Side-chain replacements in an antibody Fv against UPF0145 protein VNG_2432C

The target was UPF0145 protein VNG_2432C: MEFVTTETVPGREITESLGVARGNTVKARNVGRDITQSIRNITGGELKAYSELLTDARDDALDRMAEDARSMGADAVVNVRLESSEIANGGSEVIAYGTAVTLA

The starting Fv, numbered sequentially along its heavy (H:) and light (L:) chains, was: VH: QVQLVQSGAEVKKPGASVKVSCKASGYTSKNDFIHWVRQAPGQGLEWMGYIVFDRGITNYHQNFKDRVTMTRDTSISTAYMELSRLRSDDTAVYYCARETLLKGSFFTMGPWGQGTTVTVSS VL: DIVMSQSPSSLSASVGDRVTITCKSSQSLIHIFTGKNALAWYQQKPGKSPKLLIYWASNRASGVPDRFSGSGSGTDFTLTISSLQPEDFATYYCQQTLFRTTFGQGTKLEIK

This is the structural model for those sequences.
Amino acid sequence: MEFVTTETVPGREITESLGVARGNTVKARNVGRDITQSIRNITGGELKAYSELLTDARDDALDRMAEDARSMGADAVVNVRLESSEIANGGSEVIAYGTAVTLA
Amino acid sequence: QVQLVQSGAEVKKPGASVKVSCKASGYTSKNDFIHWVRQAPGQGLEWMGYIVFDRGITNYHQNFKDRVTMTRDTSISTAYMELSRLRSDDTAVYYCARETLLKGSFFTMGPWGQGTTVTVSS
Amino acid sequence: DIVMSQSPSSLSASVGDRVTITCKSSQSLIHIFTGKNALAWYQQKPGKSPKLLIYWASNRASGVPDRFSGSGSGTDFTLTISSLQPEDFATYYCQQTLFRTTFGQGTKLEIK
């Protein structure tokens, strides 16, 4: 299933809006702070490991958003956004959301 | 390990309806998708649509939208596909398939049911 | 629908041959956000349900022998069997999953 950051899917018309699709991942606390405070000590191998962890978190949120949209009967998600926020106890949440739609 | 067991072969006359069942032998998740695919004798695979098992939401291929109804009974872990106003060219093996989710909202089909032969003849 | 066209429709080959089957889609199968191709290959033997061989155009499914390989991107894809074995005589299907799903019409691989 396609998901895009634009209001339209290239080459297809939106036929119906089904609502907001969303997905989230909660990551270990201090992930953002550890990266900032540890940048001066990060080696190439450690930096790659942190990069992969952050990529996995975003991918997990997008996967959960897409699964939510498919369970609504959607063909695509438009206006996709990724956001992060700090939650209680220093943890982080990555949220993916967008509008679930059907296409012609 | 999920297995899909389908109902037995059916012989129908033109204009009748057929309802094929597909029972899962394991637990199903909230977003467990059951696809229906048919295959006419000597022909390829034709996707008919899916049902989201827990919600009952369906997505039908345009060619079947006016004749197919997909339902489920969650209490017995069974999905159903009903095809109405049968024609001789609806003669086929009908498969159910559970999807396997892949990263990035992709999927593959499997496991598959054993198939149900439906014969439509005068 | 995204139309999936396979070539050839049938093929005769001998054990040990290298076989190539092609699949062409009516539009690009590149998933915009991930860059992955929404294409899979299946094998089906007579009287049996299909079996997954390849996903994301080039990734072998678990338990699939190394002689099976997938390649291509966008609209043009190939399945290659590097050294044909007796158990490989079957019908092969490509499948797109970018917009709902559709299958190619199939390629029947027969003993020469």

Every structure and effect described here was computed, and none was confirmed by experiment.

Introduced into the starting design, the first parent, L:Phe99Tyr produced a predicted loss in binding. In CDR-L3, the phenylalanine had rested against target Arg12, Asp75 and Leu103. Tyrosine gave up Leu103, and L:Gln27 lost its hydrogen bond to Arg12, although L:Arg100 gained packing with Asp75. The added hydroxyl may have shifted the ring away from its nonpolar partner.

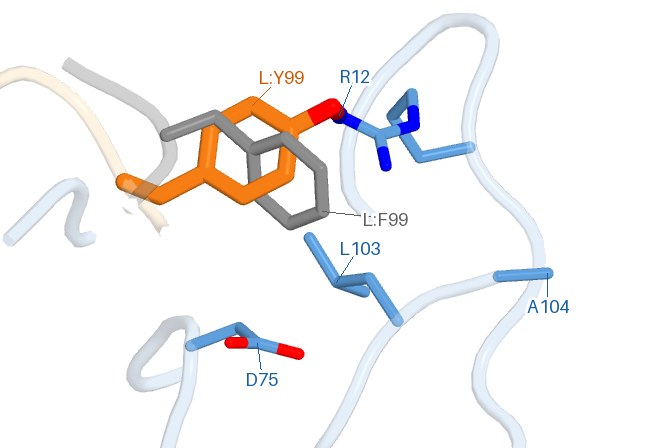
L:Phe99Tyr is shown with the old side chain in gray, the new one in orange, and target Arg12, Asp75, Leu103 and Ala104 in blue. The close-ups each come from a single predicted structure, whose polar contacts are dashed; the text follows the consensus of the predictions, so the two can differ.

The takeaway for H:Arg55Gln was that predicted binding deteriorated sharply. This CDR-H2 arginine had formed a salt bridge with target Asp68 and had both touched and hydrogen-bonded to Ser71. The variant could not be placed reliably on the target, so its contacts were unknown, but a neutral glutamine cannot form a salt bridge.

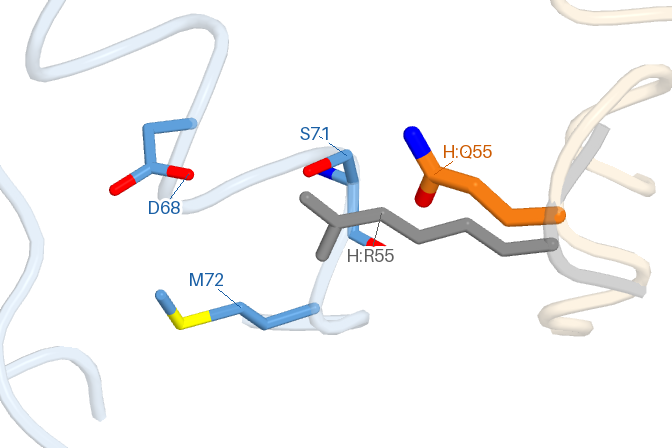
H:Arg55Gln is laid onto the parent's pose beside target Asp68, Ser71 and Met72.

The H:Ser105Glu variant lost predicted affinity. The serine, in CDR-H3, had only grazed target Met1, Phe3, Asp63 and Ala66. No dependable arrangement emerged for the variant, though a longer, acidic side chain might have been crowded there or repelled by Asp63.

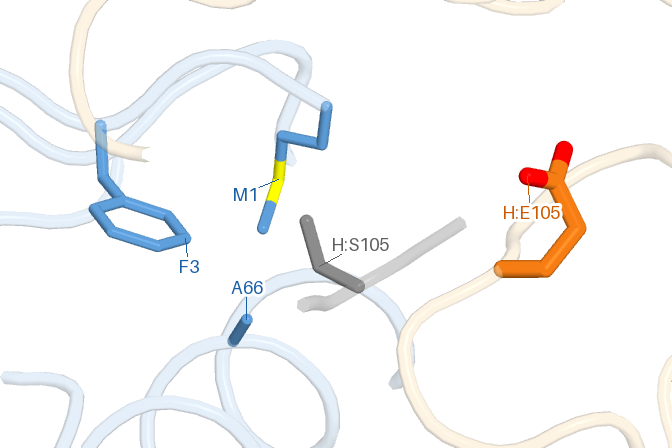
H:Ser105Glu is superimposed on the parent's pose near target Met1, Phe3 and Ala66.

Made in the same parent, L:Leu98Gly produced a large loss in computed binding. This CDR-L3 leucine had lain against target Glu2, and the variant's position on the target was uncertain. Glycine removes the side chain and loosens the backbone, and either could have contributed.

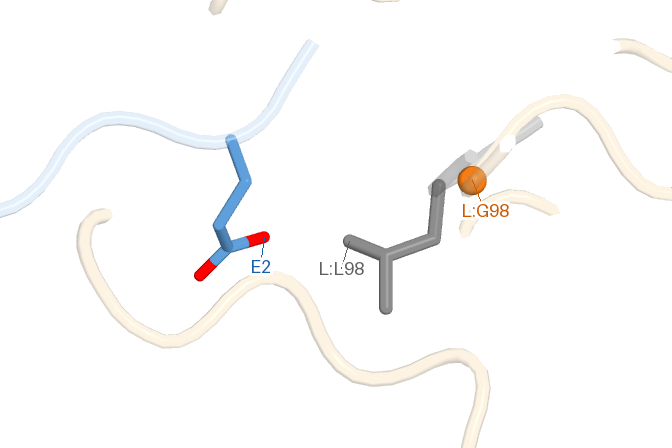
L:Leu98Gly is shown beside target Glu2.

For H:Arg55Leu, the prediction was that binding deteriorated greatly. Leucine could supply neither the arginine's salt bridge to target Asp68 nor its hydrogen bond to Ser71, and no trustworthy model of the complex resulted. A polar and a nonpolar replacement had both fared badly, suggesting that the missing positive charge mattered.

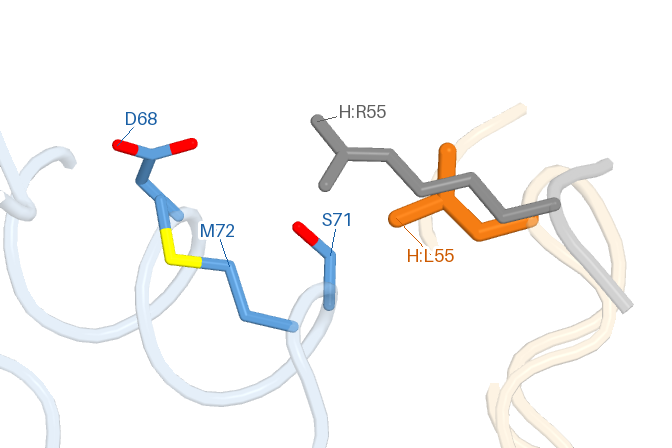
H:Arg55Leu is laid onto the parent's pose with target Asp68, Ser71 and Met72.

The H:Phe107Tyr variant lost modelled affinity. In CDR-H3, phenylalanine had packed against target Arg70, whereas tyrosine merely brushed Asp63, Ala66 and Glu67. Also lost were the packing of H:Leu101 on Glu67, that of L:Leu98 on Glu2, and the backbone hydrogen bond from H:Gly104 to Asp63. Making room for the hydroxyl apparently disturbed the fit along this target helix and beyond.

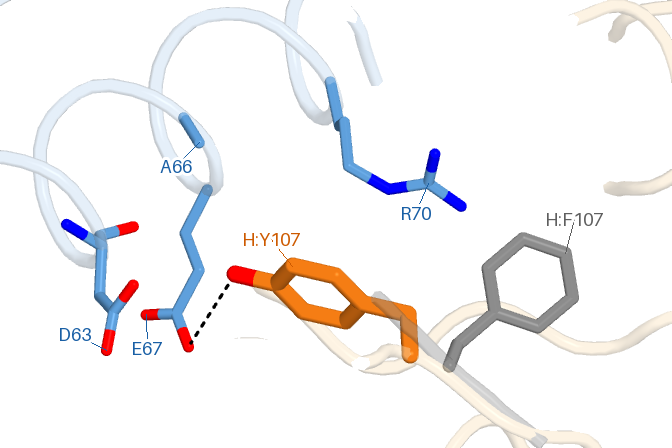
H:Phe107Tyr appears with target Asp63, Ala66, Glu67 and Arg70.

Placed in the parent, H:Tyr50Asp produced a steep loss in predicted binding. The CDR-H2 tyrosine had made only glancing contact with target Arg70, Gly73 and Ala74, and the variant's placement was unresolved. Such light contacts did not explain so large an effect.

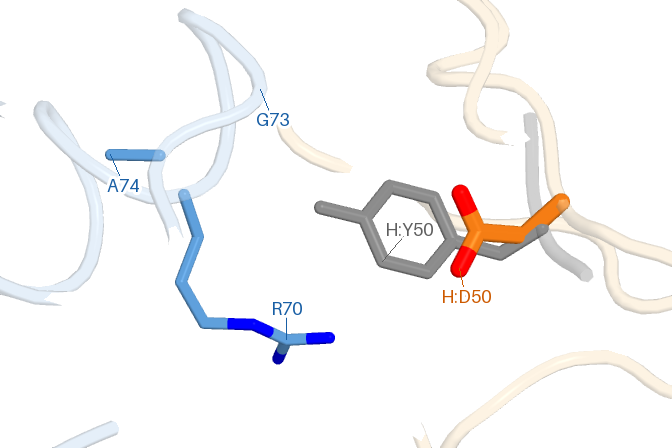
H:Tyr50Asp is drawn with target Arg70, Gly73 and Ala74.

The result for L:His31Glu was that computed binding deteriorated. This CDR-L1 histidine had hydrogen-bonded to the backbone of target Met1 and leaned on Glu2 and Phe3. Glutamate kept the bond but lost the packing and brought a negative charge close to Glu2. Repulsion was a plausible cause, although contacts also shifted elsewhere, with H:Arg55 moving from target Ser71 to Met72.

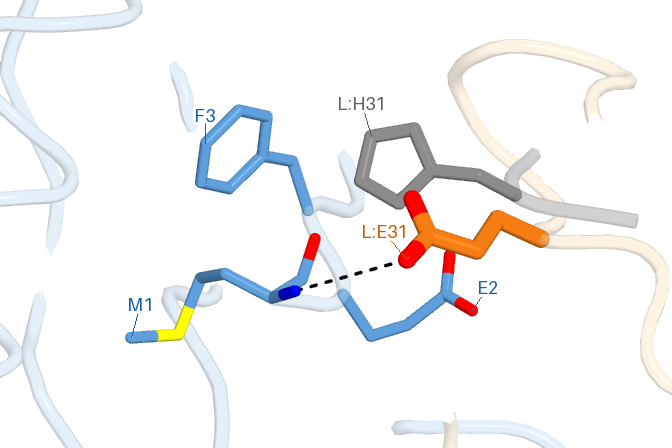
L:His31Glu is shown with target Met1, Glu2 and Phe3.

The L:Ile32Ser variant gained predicted affinity. In CDR-L1, isoleucine had pressed against target Glu2 while its backbone hydrogen-bonded to that residue. Serine preserved the backbone bond and exchanged the packing for a side-chain hydrogen bond. A small hydroxyl probably suited the carboxylate better than a branched hydrocarbon did. This variant became the parent.

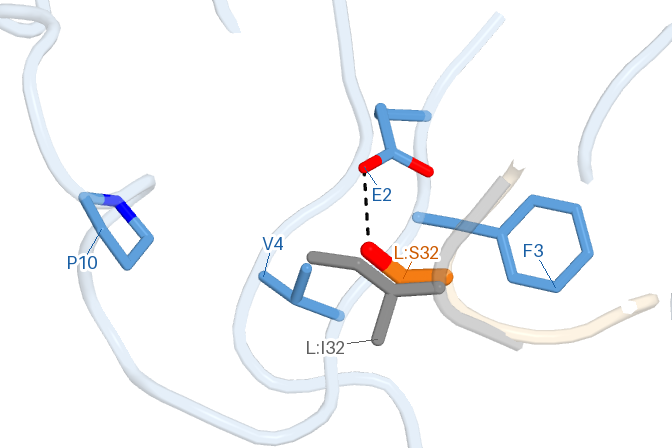
L:Ile32Ser appears with target Glu2, Phe3, Val4 and Pro10.

Added to that new parent, H:Phe33Asn produced a gain in predicted binding. The CDR-H1 ring had rested on target Arg70 and Ser71, while asparagine scarcely reached Arg70. New packing appeared between H:Glu99 and Arg70, H:Leu101 and Asp63, and H:Ser105 and Phe3, although H:Tyr50 and H:Ser105 lost hydrogen bonds to the target backbone at Arg70 and Met1, respectively. Removing the bulky ring may have let CDR-H3 settle more snugly. The replacement was carried forward with L:Ile32Ser.

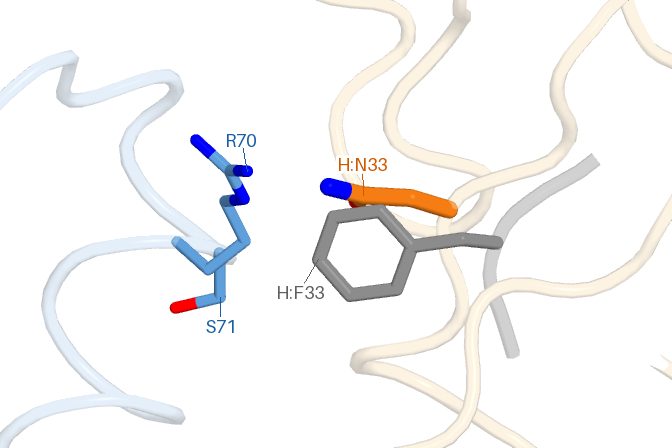
H:Phe33Asn is shown beside target Arg70 and Ser71.

The takeaway for H:Thr100Val was that modelled binding held about steady. Neither threonine nor the similarly shaped valine made a persistent target contact from this CDR-H3 position, so the hydroxyl probably contributed little. This step left the parent unchanged.

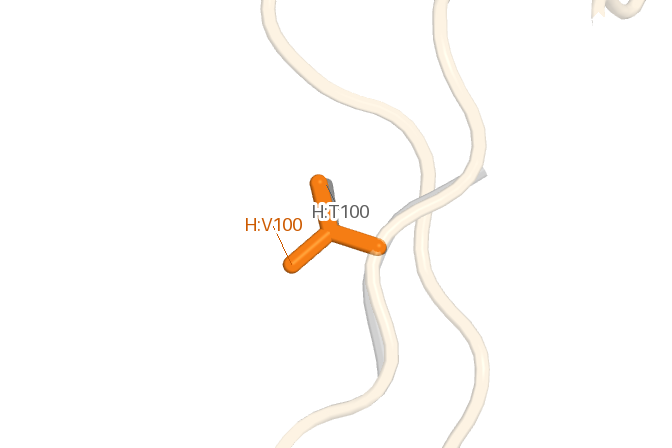
H:Thr100Val is shown with no target residue near enough to draw.

The L:Phe33Arg variant lost computed affinity. This CDR-L1 phenylalanine had nestled among target Phe3, Thr5, Leu62, Val80 and Leu82, a largely hydrophobic patch. Arginine retained Phe3 and Leu62, formed salt bridges with Asp59 and Asp63, and hydrogen-bonded to the Asp59 backbone. These polar interactions, which compete with water, seemingly did not repay the lost packing.

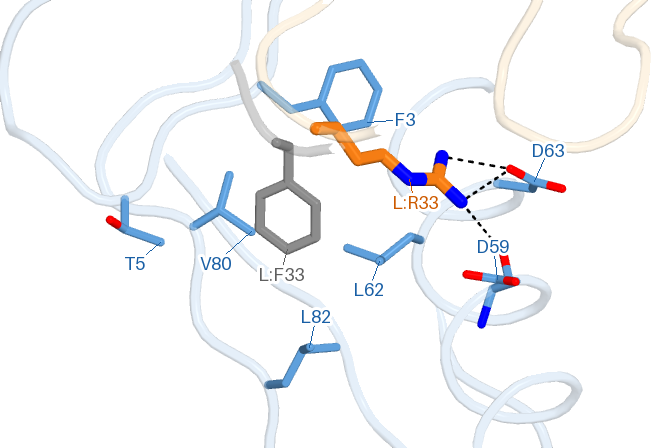
L:Phe33Arg is drawn among target Phe3, Thr5, Asp59, Leu62, Asp63, Val80 and Leu82.

Introduced into the parent, H:Phe107Asp produced a large predicted loss in binding. The ring had by now been lying against target Met1, Ala66 and Arg70, and aspartate offered only a salt bridge to Arg70. Together with the tyrosine result, this suggested that the site preferred a wholly nonpolar side chain, even beside a positive charge.

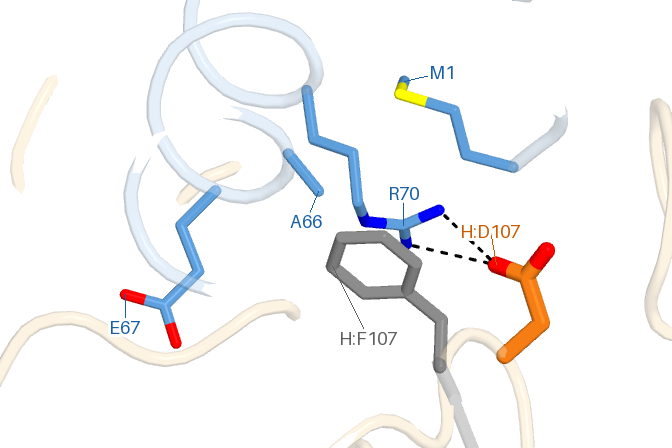
H:Phe107Asp appears with target Met1, Ala66, Glu67 and Arg70.

For L:His31Gln, the prediction was that binding stayed roughly level. Histidine in this parent hydrogen-bonded to the backbones of target Met1 and Phe3. Glutamine lost the bond to Phe3 but kept the one to Met1 and the packing on Glu2 and Phe3, while H:Ser105 gained a bond to the Asp63 backbone. A neutral amide seemed an adequate substitute, but it was not carried forward.

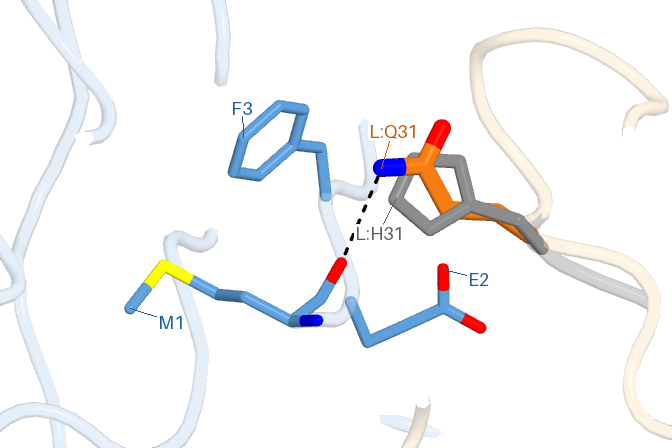
L:His31Gln is shown with target Met1, Glu2 and Phe3.

The L:His31Leu variant lost predicted affinity. Leucine touched target Met1 and Glu2 but made neither of histidine's hydrogen bonds. Among other shifts, L:Thr97 lost its backbone bond with Met1 and L:Phe33 its contact with Thr5. Taken with glutamate and glutamine, the result implied a need for hydrogen bonding without negative charge.

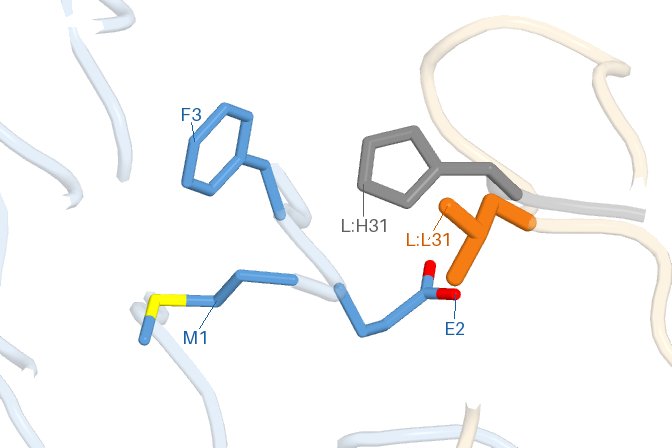
L:His31Leu is drawn beside target Met1, Glu2 and Phe3.

Made in the parent, H:Arg55Lys produced essentially no change in predicted binding and was not retained. The arginine no longer bridged to target Asp68 in this parent and, like the lysine, only skimmed Ser71 and Met72. Keeping the positive charge may have sufficed, or the position may have come to matter less, since glutamine and leucine were tried only in the starting design.

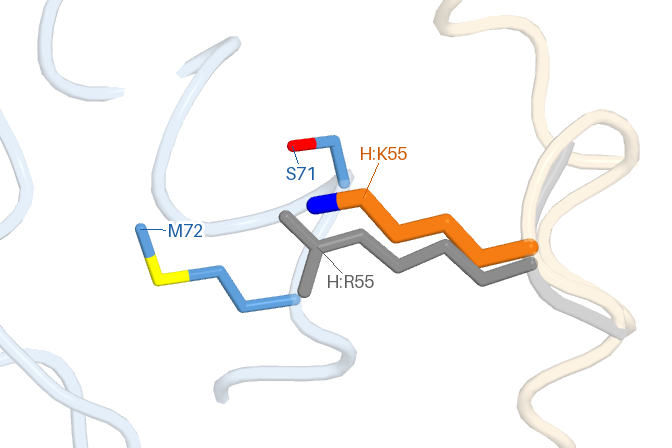
H:Arg55Lys appears with target Ser71 and Met72.

The best design overall was L:Ile32Ser + H:Phe33Asn, predicted to bind far better than the start, with moderate confidence in its modelled interface: VH: QVQLVQSGAEVKKPGASVKVSCKASGYTSKNDNIHWVRQAPGQGLEWMGYIVFDRGITNYHQNFKDRVTMTRDTSISTAYMELSRLRSDDTAVYYCARETLLKGSFFTMGPWGQGTTVTVSS VL: DIVMSQSPSSLSASVGDRVTITCKSSQSLIHSFTGKNALAWYQQKPGKSPKLLIYWASNRASGVPDRFSGSGSGTDFTLTISSLQPEDFATYYCQQTLFRTTFGQGTKLEIK

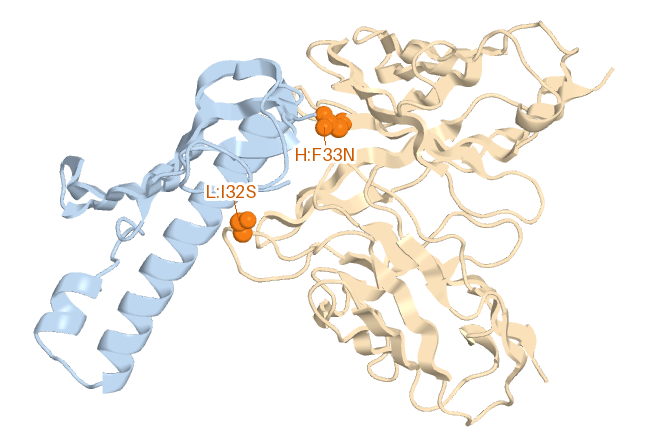
The whole final complex is shown with the target in pale blue, the binder in pale orange and the side chains that differ from the start as orange spheres.

At the target's N-terminus, the predictions favored neutral hydrogen-bonding side chains: histidine or glutamine at L:31 for the backbone, and serine at L:32 for Glu2. They favored nonpolar packing from L:Phe33 on the patch around Phe3 and Leu62, L:Leu98 on Glu2, L:Phe99 on Arg12 and Leu103, and H:Phe107 on Met1, Ala66 and Arg70. Near Arg70 and Ser71 they preferred the smaller asparagine at H:33, tyrosine at H:50 and, more tentatively, a positive charge at H:55. Salt bridges from H:Glu99 to Arg70, H:Lys103 to Asp56 and L:Arg100 to Asp75 also supported the modelled interface, though these positions were never varied. The predictions argued against acidic residues at L:31, H:50, H:105 and H:107, against adding hydroxyls to the rings at L:99 and H:107, and against trading a well-packed phenylalanine for salt bridges.